Researcher: The target is a DUF6973 domain-containing protein from Flavobacteriaceae: MQHLPFILPTYRATKSCMIVSTANFGRAHYKNGPANAFRHAYWNYAIAKACEKYSTNTKKIVSWTKDITDWHEFAFPNRELAKVMDCHNNLVGLVTYQEQSFSTSEEAINYFLELAENSVKIKHSNETKNLKYSLVHITASDER

The starting minibinder is: MSPEFADYVGVLNFLWAVDDFVDYYDAAANADDDDDEEEAEYLLRRAIRYLRLFLEYLRRRAQ

Predicted starting complex, target first:
């Protein structure tokens, strides 16, 4: 009940995230490369930021955002390494929301674009442990 | 998952299903090559997944 106001901003932020991701990467954000890492991180940031219209309680906003994006990762089956990648990149987006200040959404988008460009290729689930501020990916941007 | 969270997710799944069906219709109508058709098929599968999750929610709520 206390999260009812967050439904609409979550929906709007998700739609905006898909539009932004497609505008910057075309279809590549559907694969397991740096573009996908951008989408997951920006998605979490965008949801949390949009919820600020309806609450000043940052802890509640972060908890809601984490619950929704965690649910989504488990609701859409994926292989284990891809799920680890997606959950990690979700968390990086949430950490960024909590620790960074951006004057505009464009500044935030550019920040996540740079993180995606510099994202770390992983082969094993344990490689994300020390990457709190870095995005990760499984495949290069020109691979499928 | 709490009953309140299940209701919130249910509403989001319905909204996301509608969006993906609309996007599927547009992608399918404008498809010119195999990549366009693959995108349309992906959107349809995702729309159906969201819709199935919503219908499962409705079934549970009706108990």
């Amino acid at each position: 009940m206390q999260h009812l106001p967050f439904i609409l901003p979550t929906y709007r932020a998700t739609k905006s995230c898909m539009i932004v991701s497609t505008a910057n990467f075309g279809r590549a954000h559907y694969k397991n490369g740096p573009a996908n890492a951008f989408r997951h991180a920006y998605w979490n940031y965008a949801i949390a930021k949009a919820c600020e219209k309806y609450s000043t309680n940052t802890k509640k906003i972060v908890s809601w955002t984490k619950d929704i994006t965690d649910w989504h990762e488990f609701a859409f089956p994926n292989r284990e390494l891809a799920k680890v990648m997606d959950c990690h990149n979700n968390l990086v987006g949430l950490v960024t929301y909590q620790e960074q200040s951006f004057s505009t959404s464009e500044e935030a988008i550019n920040y996540f674009l740079e993180l995606a460009e510099n994202s770390v290729k992983i082969k094993h689930s344990n490689e994300t442990k020390n990457l709190k501020y870095s995005l990760v990916h499984i495949t290069a941007s020109d691979e499928r | 998952m709490s009953p309140e969270f299940a209701d919130y997710v249910g509403v989001l799944n319905f909204l996301w299903a509608v969006d993906d069906f609309v996007d599927y219709y547009d992608a399918a109508a404008n498809a010119d090559d195999d990549d366009d058709e693959e995108e349309a098929e992906y959107l349809l599968r995702r729309a159906i997944r969201y819709l199935r999750l919503f219908l499962e929610y409705l079934r549970r709520r009706a108990q």

Modeller: All structures and binding effects here are computed predictions, with no experimental measurements behind them.

Researcher: Leu12, in the binder's first helix, rests against the target's Ile7, Thr10, Tyr11 and Trp64. What does Leu12Ile do?

Modeller: Predicted affinity falls, so the starting design remains our template. Isoleucine reaches target Ile68 but loses Tyr11. Branching nearer the backbone probably fits this hydrophobic patch less well, and contacts gained by binder Glu4 and Leu53 do not compensate.

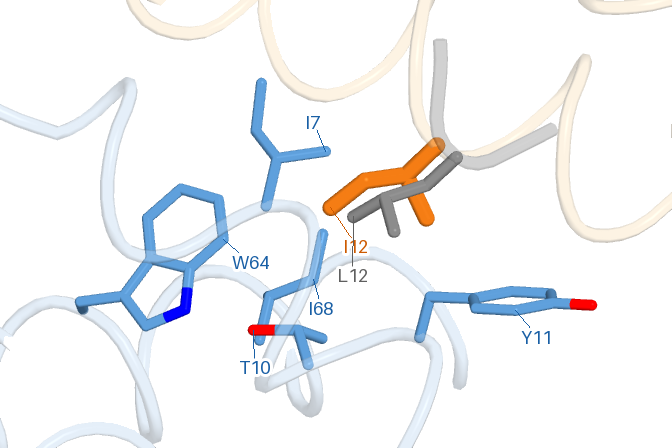
Leu12Ile, with the old side chain gray, the new one orange, and target Ile7, Thr10, Tyr11, Trp64 and Ile68 blue. The close-ups each come from a single predicted structure, whose polar contacts are dashed; the description keeps to bonds found in a majority of the models.

Researcher: In the second helix, binder Asp35 forms a salt bridge with target Arg144. What about Asp35Glu?

Modeller: Predicted binding is about the same, and the mutation is not kept. Glutamate pairs with target Arg27 instead, so one salt bridge may simply replace another.

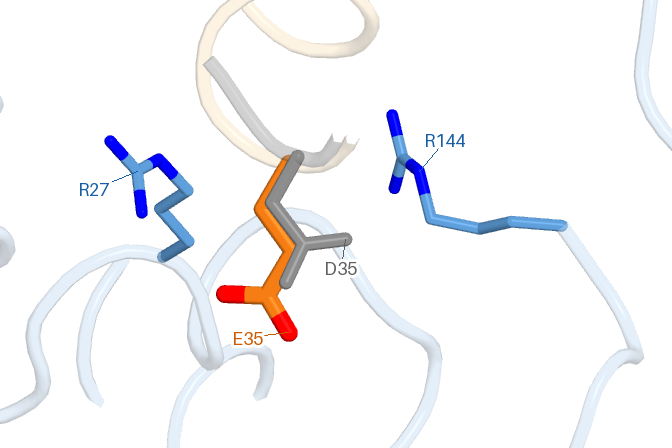
Asp35Glu with target Arg27 and Arg144.

Researcher: And Asp19Trp? This first-helix aspartate lies against target Tyr11, hydrogen bonds to it and pairs with target Lys15.

Modeller: That variant is predicted to bind worse. Tryptophan lies along the target's Thr14, Lys15 and Met18, but this apparently cannot repay the lost hydrogen bond and salt bridge.

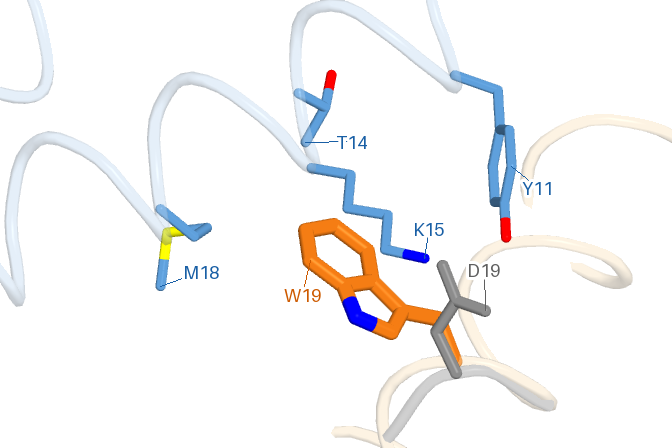
Asp19Trp with target Tyr11, Thr14, Lys15 and Met18.

Researcher: What does Leu12Ala do where the leucine meets the target's Ile7, Thr10, Tyr11 and Trp64?

Modeller: Predicted binding is far weaker. The binder cannot be placed reliably, so there are no new contacts to describe. A lone methyl group probably leaves too much of the patch unfilled.

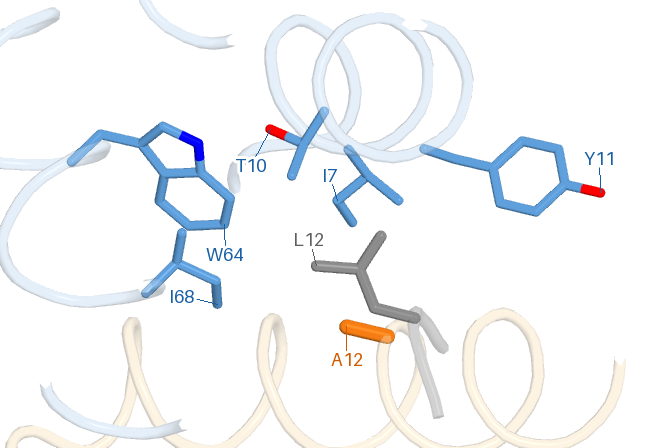
Leu12Ala with target Ile7, Thr10, Tyr11, Trp64 and Ile68.

Researcher: Binder Val9, in the first helix, leans on target Trp71. How does Val9Ala fare?

Modeller: Predicted affinity falls sharply. Alanine loses Trp71 and only grazes target Ile68, although binder Leu53 gains contact with target Phe76. Valine's nonpolar bulk against the indole ring seems to matter a great deal.

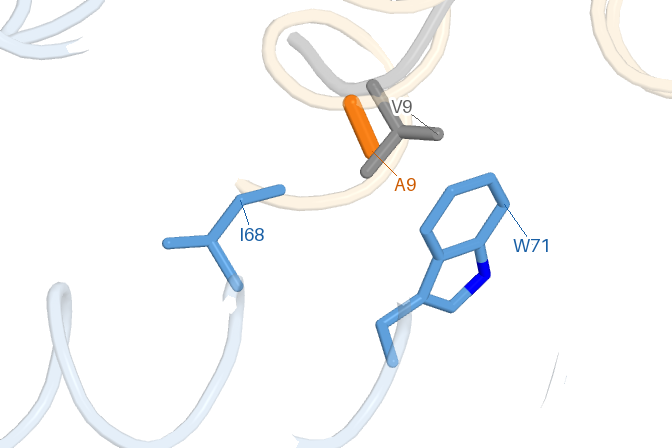
Val9Ala beside target Ile68 and Trp71.

Researcher: Early in that helix, Glu4 just brushes target Met1. What happens with Glu4Gln?

Modeller: Predicted affinity is essentially unchanged, and the template keeps glutamate. Glutamine finds no lasting contact, which suggests that the charge here contributes little in this template.

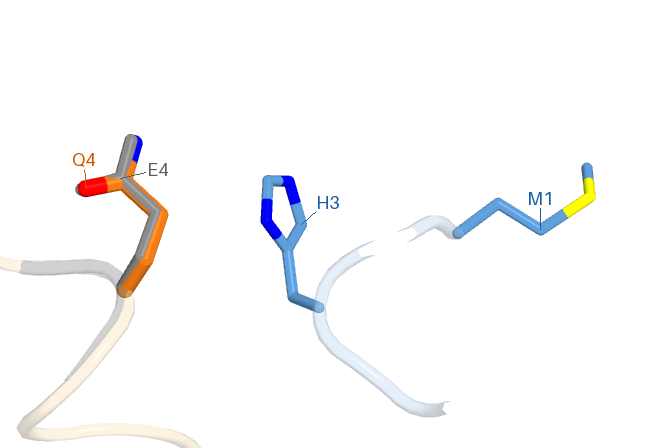
Glu4Gln with target Met1 and His3.

Researcher: Asn13, also in the first helix, sits against target Trp71. What about Asn13Tyr?

Modeller: It is predicted to bind worse. Tyrosine only skims target Trp71 and Ala75, while binder Leu53 loses Trp71 and the binder's own Met1 picks it up. The large ring may disturb the packing around that tryptophan.

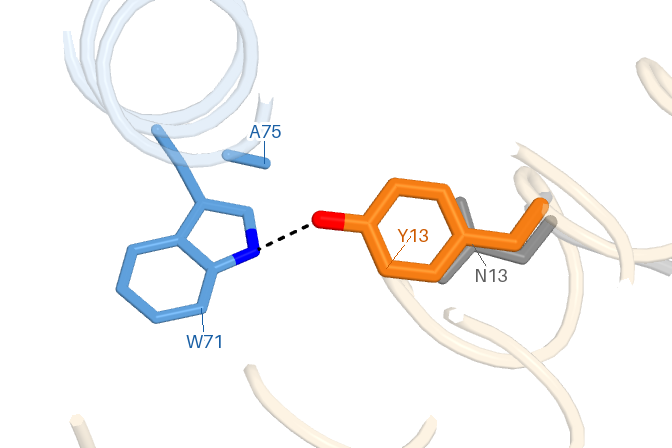
Asn13Tyr near target Trp71 and Ala75.

Researcher: Take Leu12Ser with Arg49Leu. Leu12 covers the patch around target Ile7 and Trp64, while second-helix Arg49 touches target Phe76 and hydrogen bonds to the backbone of target Ala75.

Modeller: Together they make predicted binding much weaker, and no dependable binding arrangement emerges. Serine is small and polar for that patch, and leucine's side chain cannot replace arginine's hydrogen bond. Either or both could be responsible.

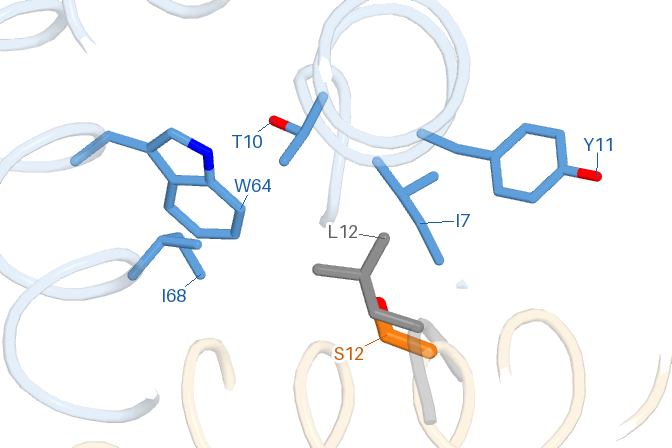
Leu12Ser with target Ile7, Thr10, Tyr11, Trp64 and Ile68.

Researcher: Binder Glu39, in the second helix, lies against target Arg27 and forms a salt bridge with it. What does Glu39Trp do?

Modeller: Predicted affinity rises, and this variant becomes the template. Tryptophan contacts both Arg27 and Tyr30 of the target, and its broad ring plausibly suits their flat guanidinium and aromatic groups. Binder Leu53 also gains target Phe76, and binder Arg46 is no longer close to the like-charged target Arg39, which may help.

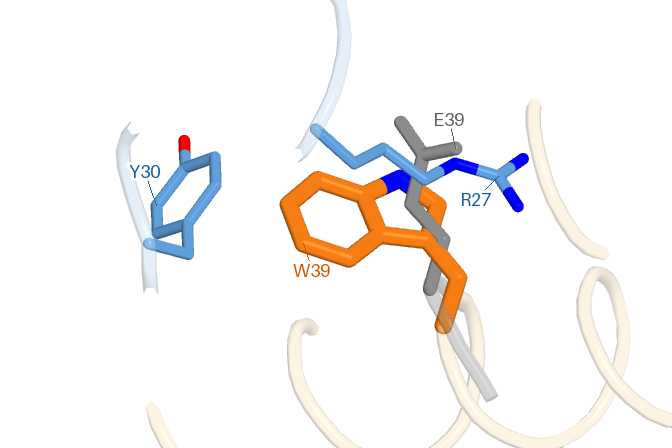
Glu39Trp with target Arg27 and Tyr30.

Researcher: Further along that helix, Tyr50 touches target His72 and Phe76 and hydrogen bonds to the histidine. How about Tyr50Ser?

Modeller: Predicted binding is weaker than the new template's. Serine loses His72 and hardly reaches Phe76. It has a hydroxyl, but is presumably too short to stand in for tyrosine.

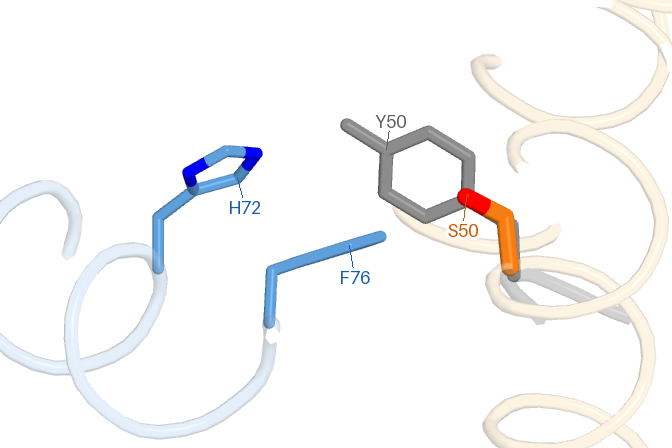
Tyr50Ser with target His72 and Phe76.

Researcher: In this template, binder Leu12 meets target Ile68 as well as Ile7, Thr10, Tyr11 and Trp64. And with Leu12Met?

Modeller: The variant is predicted to bind worse. Methionine loses Trp64 and Ile68, and binder Trp16 loses target Tyr11. A flexible, unbranched chain seems to fill the space less snugly, despite being hydrophobic.

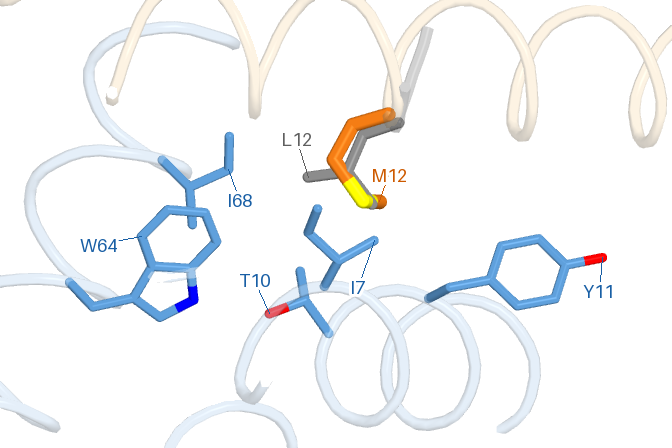
Leu12Met among target Ile7, Thr10, Tyr11, Trp64 and Ile68.

Researcher: What about Glu4Leu with Tyr50Phe? Here Glu4 touches target Met1 and hydrogen bonds to the target backbone at Met1 and Gln2, while Tyr50 engages target His72 and Phe76 as before.

Modeller: Predicted affinity falls. The new leucine merely brushes Gln2. Phenylalanine still touches both rings but lacks the hydrogen bond, and binder Trp16 loses His72. Lost hydrogen bonds are a likely cause, though the mutations' effects cannot be separated.

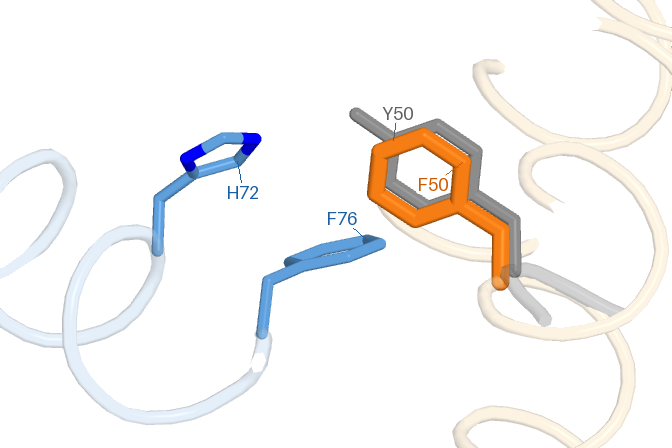
Tyr50Phe beside target His72 and Phe76.

Researcher: First-helix Tyr8 contacts the target's His3, Leu4, Ile7 and Trp64, and hydrogen bonds to that leucine's backbone. What comes of Tyr8Leu?

Modeller: Predicted binding is stronger, so Tyr8Leu joins Glu39Trp in the template. Leucine gives up the hydrogen bond but keeps those neighbours and adds target Met1. Binder Glu4 gains contact with target Gln2 and hydrogen bonds to the backbone and side chain of target His3, while binder Leu53 loses target Phe76. The smaller side chain may let the target's N-terminus settle against the helix.

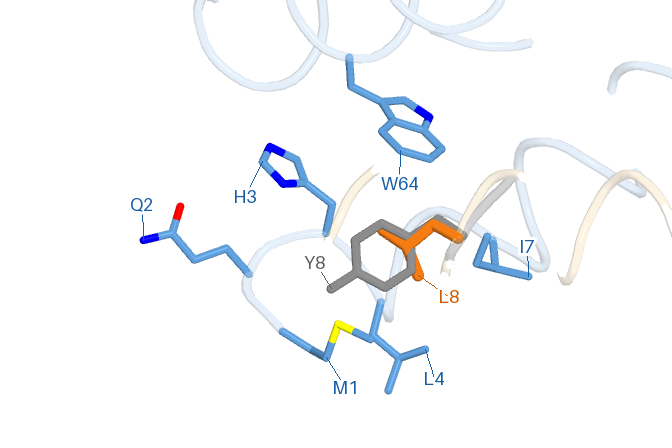
Tyr8Leu with target Met1, Gln2, His3, Leu4, Ile7 and Trp64.

Researcher: With binder Leu12 against target Ile7, Thr10, Tyr11 and Trp64, what does Leu12Glu do?

Modeller: It is predicted to bind far worse, and its placement on the target is uncertain. Burying a charge among largely nonpolar side chains is probably too costly.

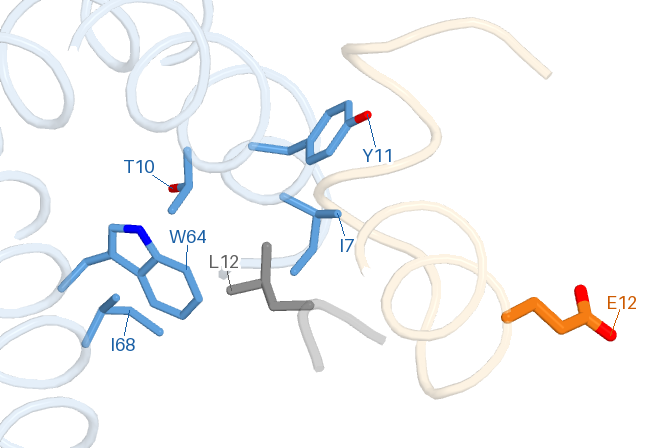
Leu12Glu laid onto the earlier design's pose, with target Ile7, Thr10, Tyr11, Trp64 and Ile68.

Researcher: Suppose Leu12Phe, on that same patch, comes with Asp36Ala. The second-helix aspartate forms a salt bridge with target Arg27.

Modeller: Predicted affinity falls steeply. Phenylalanine keeps leucine's partners and adds target Ile68, but alanine scarcely meets Arg27, and binder Glu4 loses its hydrogen bond to the side chain of target His3. The missing salt bridge, crowding by the ring, or both could explain it.

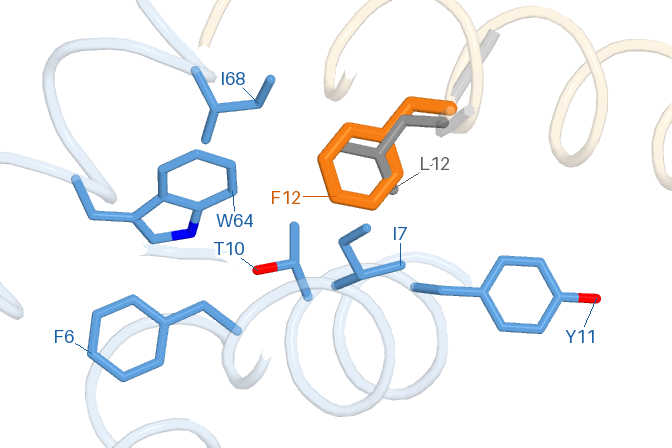
Leu12Phe with target Phe6, Ile7, Thr10, Tyr11, Trp64 and Ile68.

Researcher: How about Asn13Ser with Tyr42Met? Asn13 rests on target Trp71, and second-helix Tyr42 on target Tyr30.

Modeller: This variant is predicted to bind better, and both mutations enter the template. Serine only grazes Trp71, methionine keeps Tyr30, and binder Glu4 no longer lies against target Gln2. These contacts do not explain the gain, and neither mutation can be credited alone.

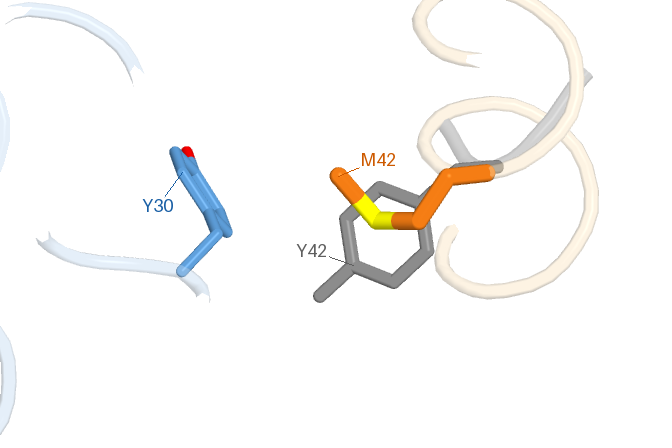
Tyr42Met beside target Tyr30.

Researcher: Binder Tyr50 still touches target His72 and Phe76, with its hydrogen bond to the histidine. What does Tyr50Ile do?

Modeller: Predicted binding is weaker. Isoleucine keeps Phe76 but loses His72 entirely. Binder Trp16, Leu43 and Leu53 gain target Trp71, Tyr30 and Ala75 respectively, without making up the difference. As with serine and phenylalanine here, the missing hydrogen bond may be part of the cost.

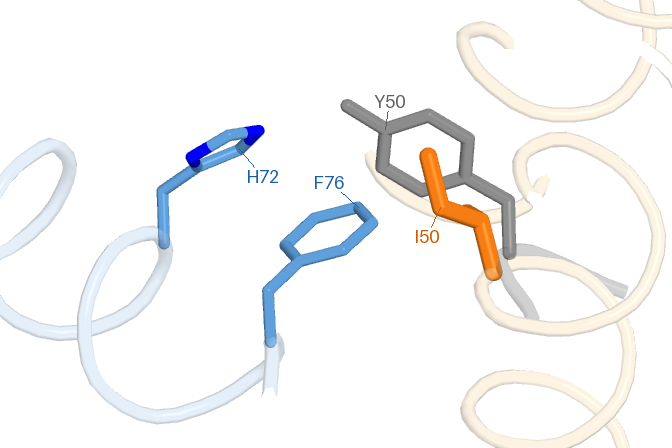
Tyr50Ile with target His72 and Phe76.

Researcher: Which design comes out best overall?

Modeller: The template carrying Tyr8Leu, Asn13Ser, Glu39Trp and Tyr42Met, which is predicted to bind far better than the starting design: MSPEFADLVGVLSFLWAVDDFVDYYDAAANADDDDDEEWAEMLLRRAIRYLRLFLEYLRRRAQ

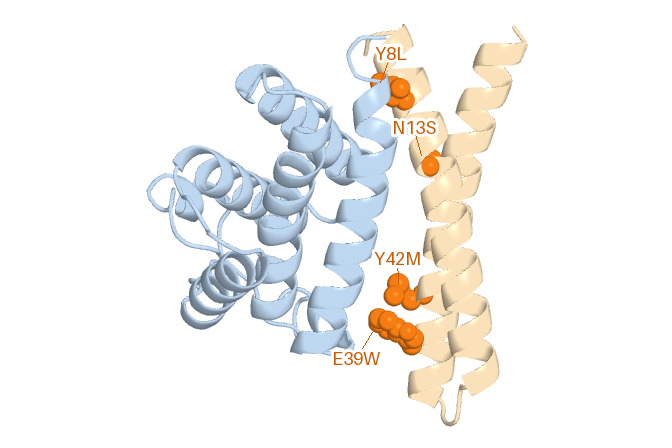
The final complex, with the target pale blue, the binder pale orange and the side chains that differ from the start as orange spheres.

Researcher: So what does this target want from a binder?

Modeller: The predictions favor a closely fitted hydrophobic face on the first helix. Position 12 prefers leucine against target Ile7, Thr10, Tyr11 and Trp64, even over isoleucine or methionine. Val9 supplies bulk against target Trp71, and leucine is favored over tyrosine at position 8. Binder Phe5, Leu15 and Trp16 extend this face, though no variant tests them. At its ends, Glu4 hydrogen bonds to the target's N-terminal backbone and Asp19 to target Tyr11.

On the second helix, they favor tryptophan at 39 against target Arg27 and Tyr30, and tyrosine at 50, offering both a ring for target Phe76 and a hydrogen bond for target His72. Met42 and Ser13 are supported only as a pair. Asp36 and Arg49 make polar contacts that seem worth keeping, though each is changed only alongside Leu12.

The predictions argue against shrinking binder positions 9 or 12, putting an acidic side chain at 12, placing large aromatics at 13 or 19, and giving up the hydrogen bond from position 50.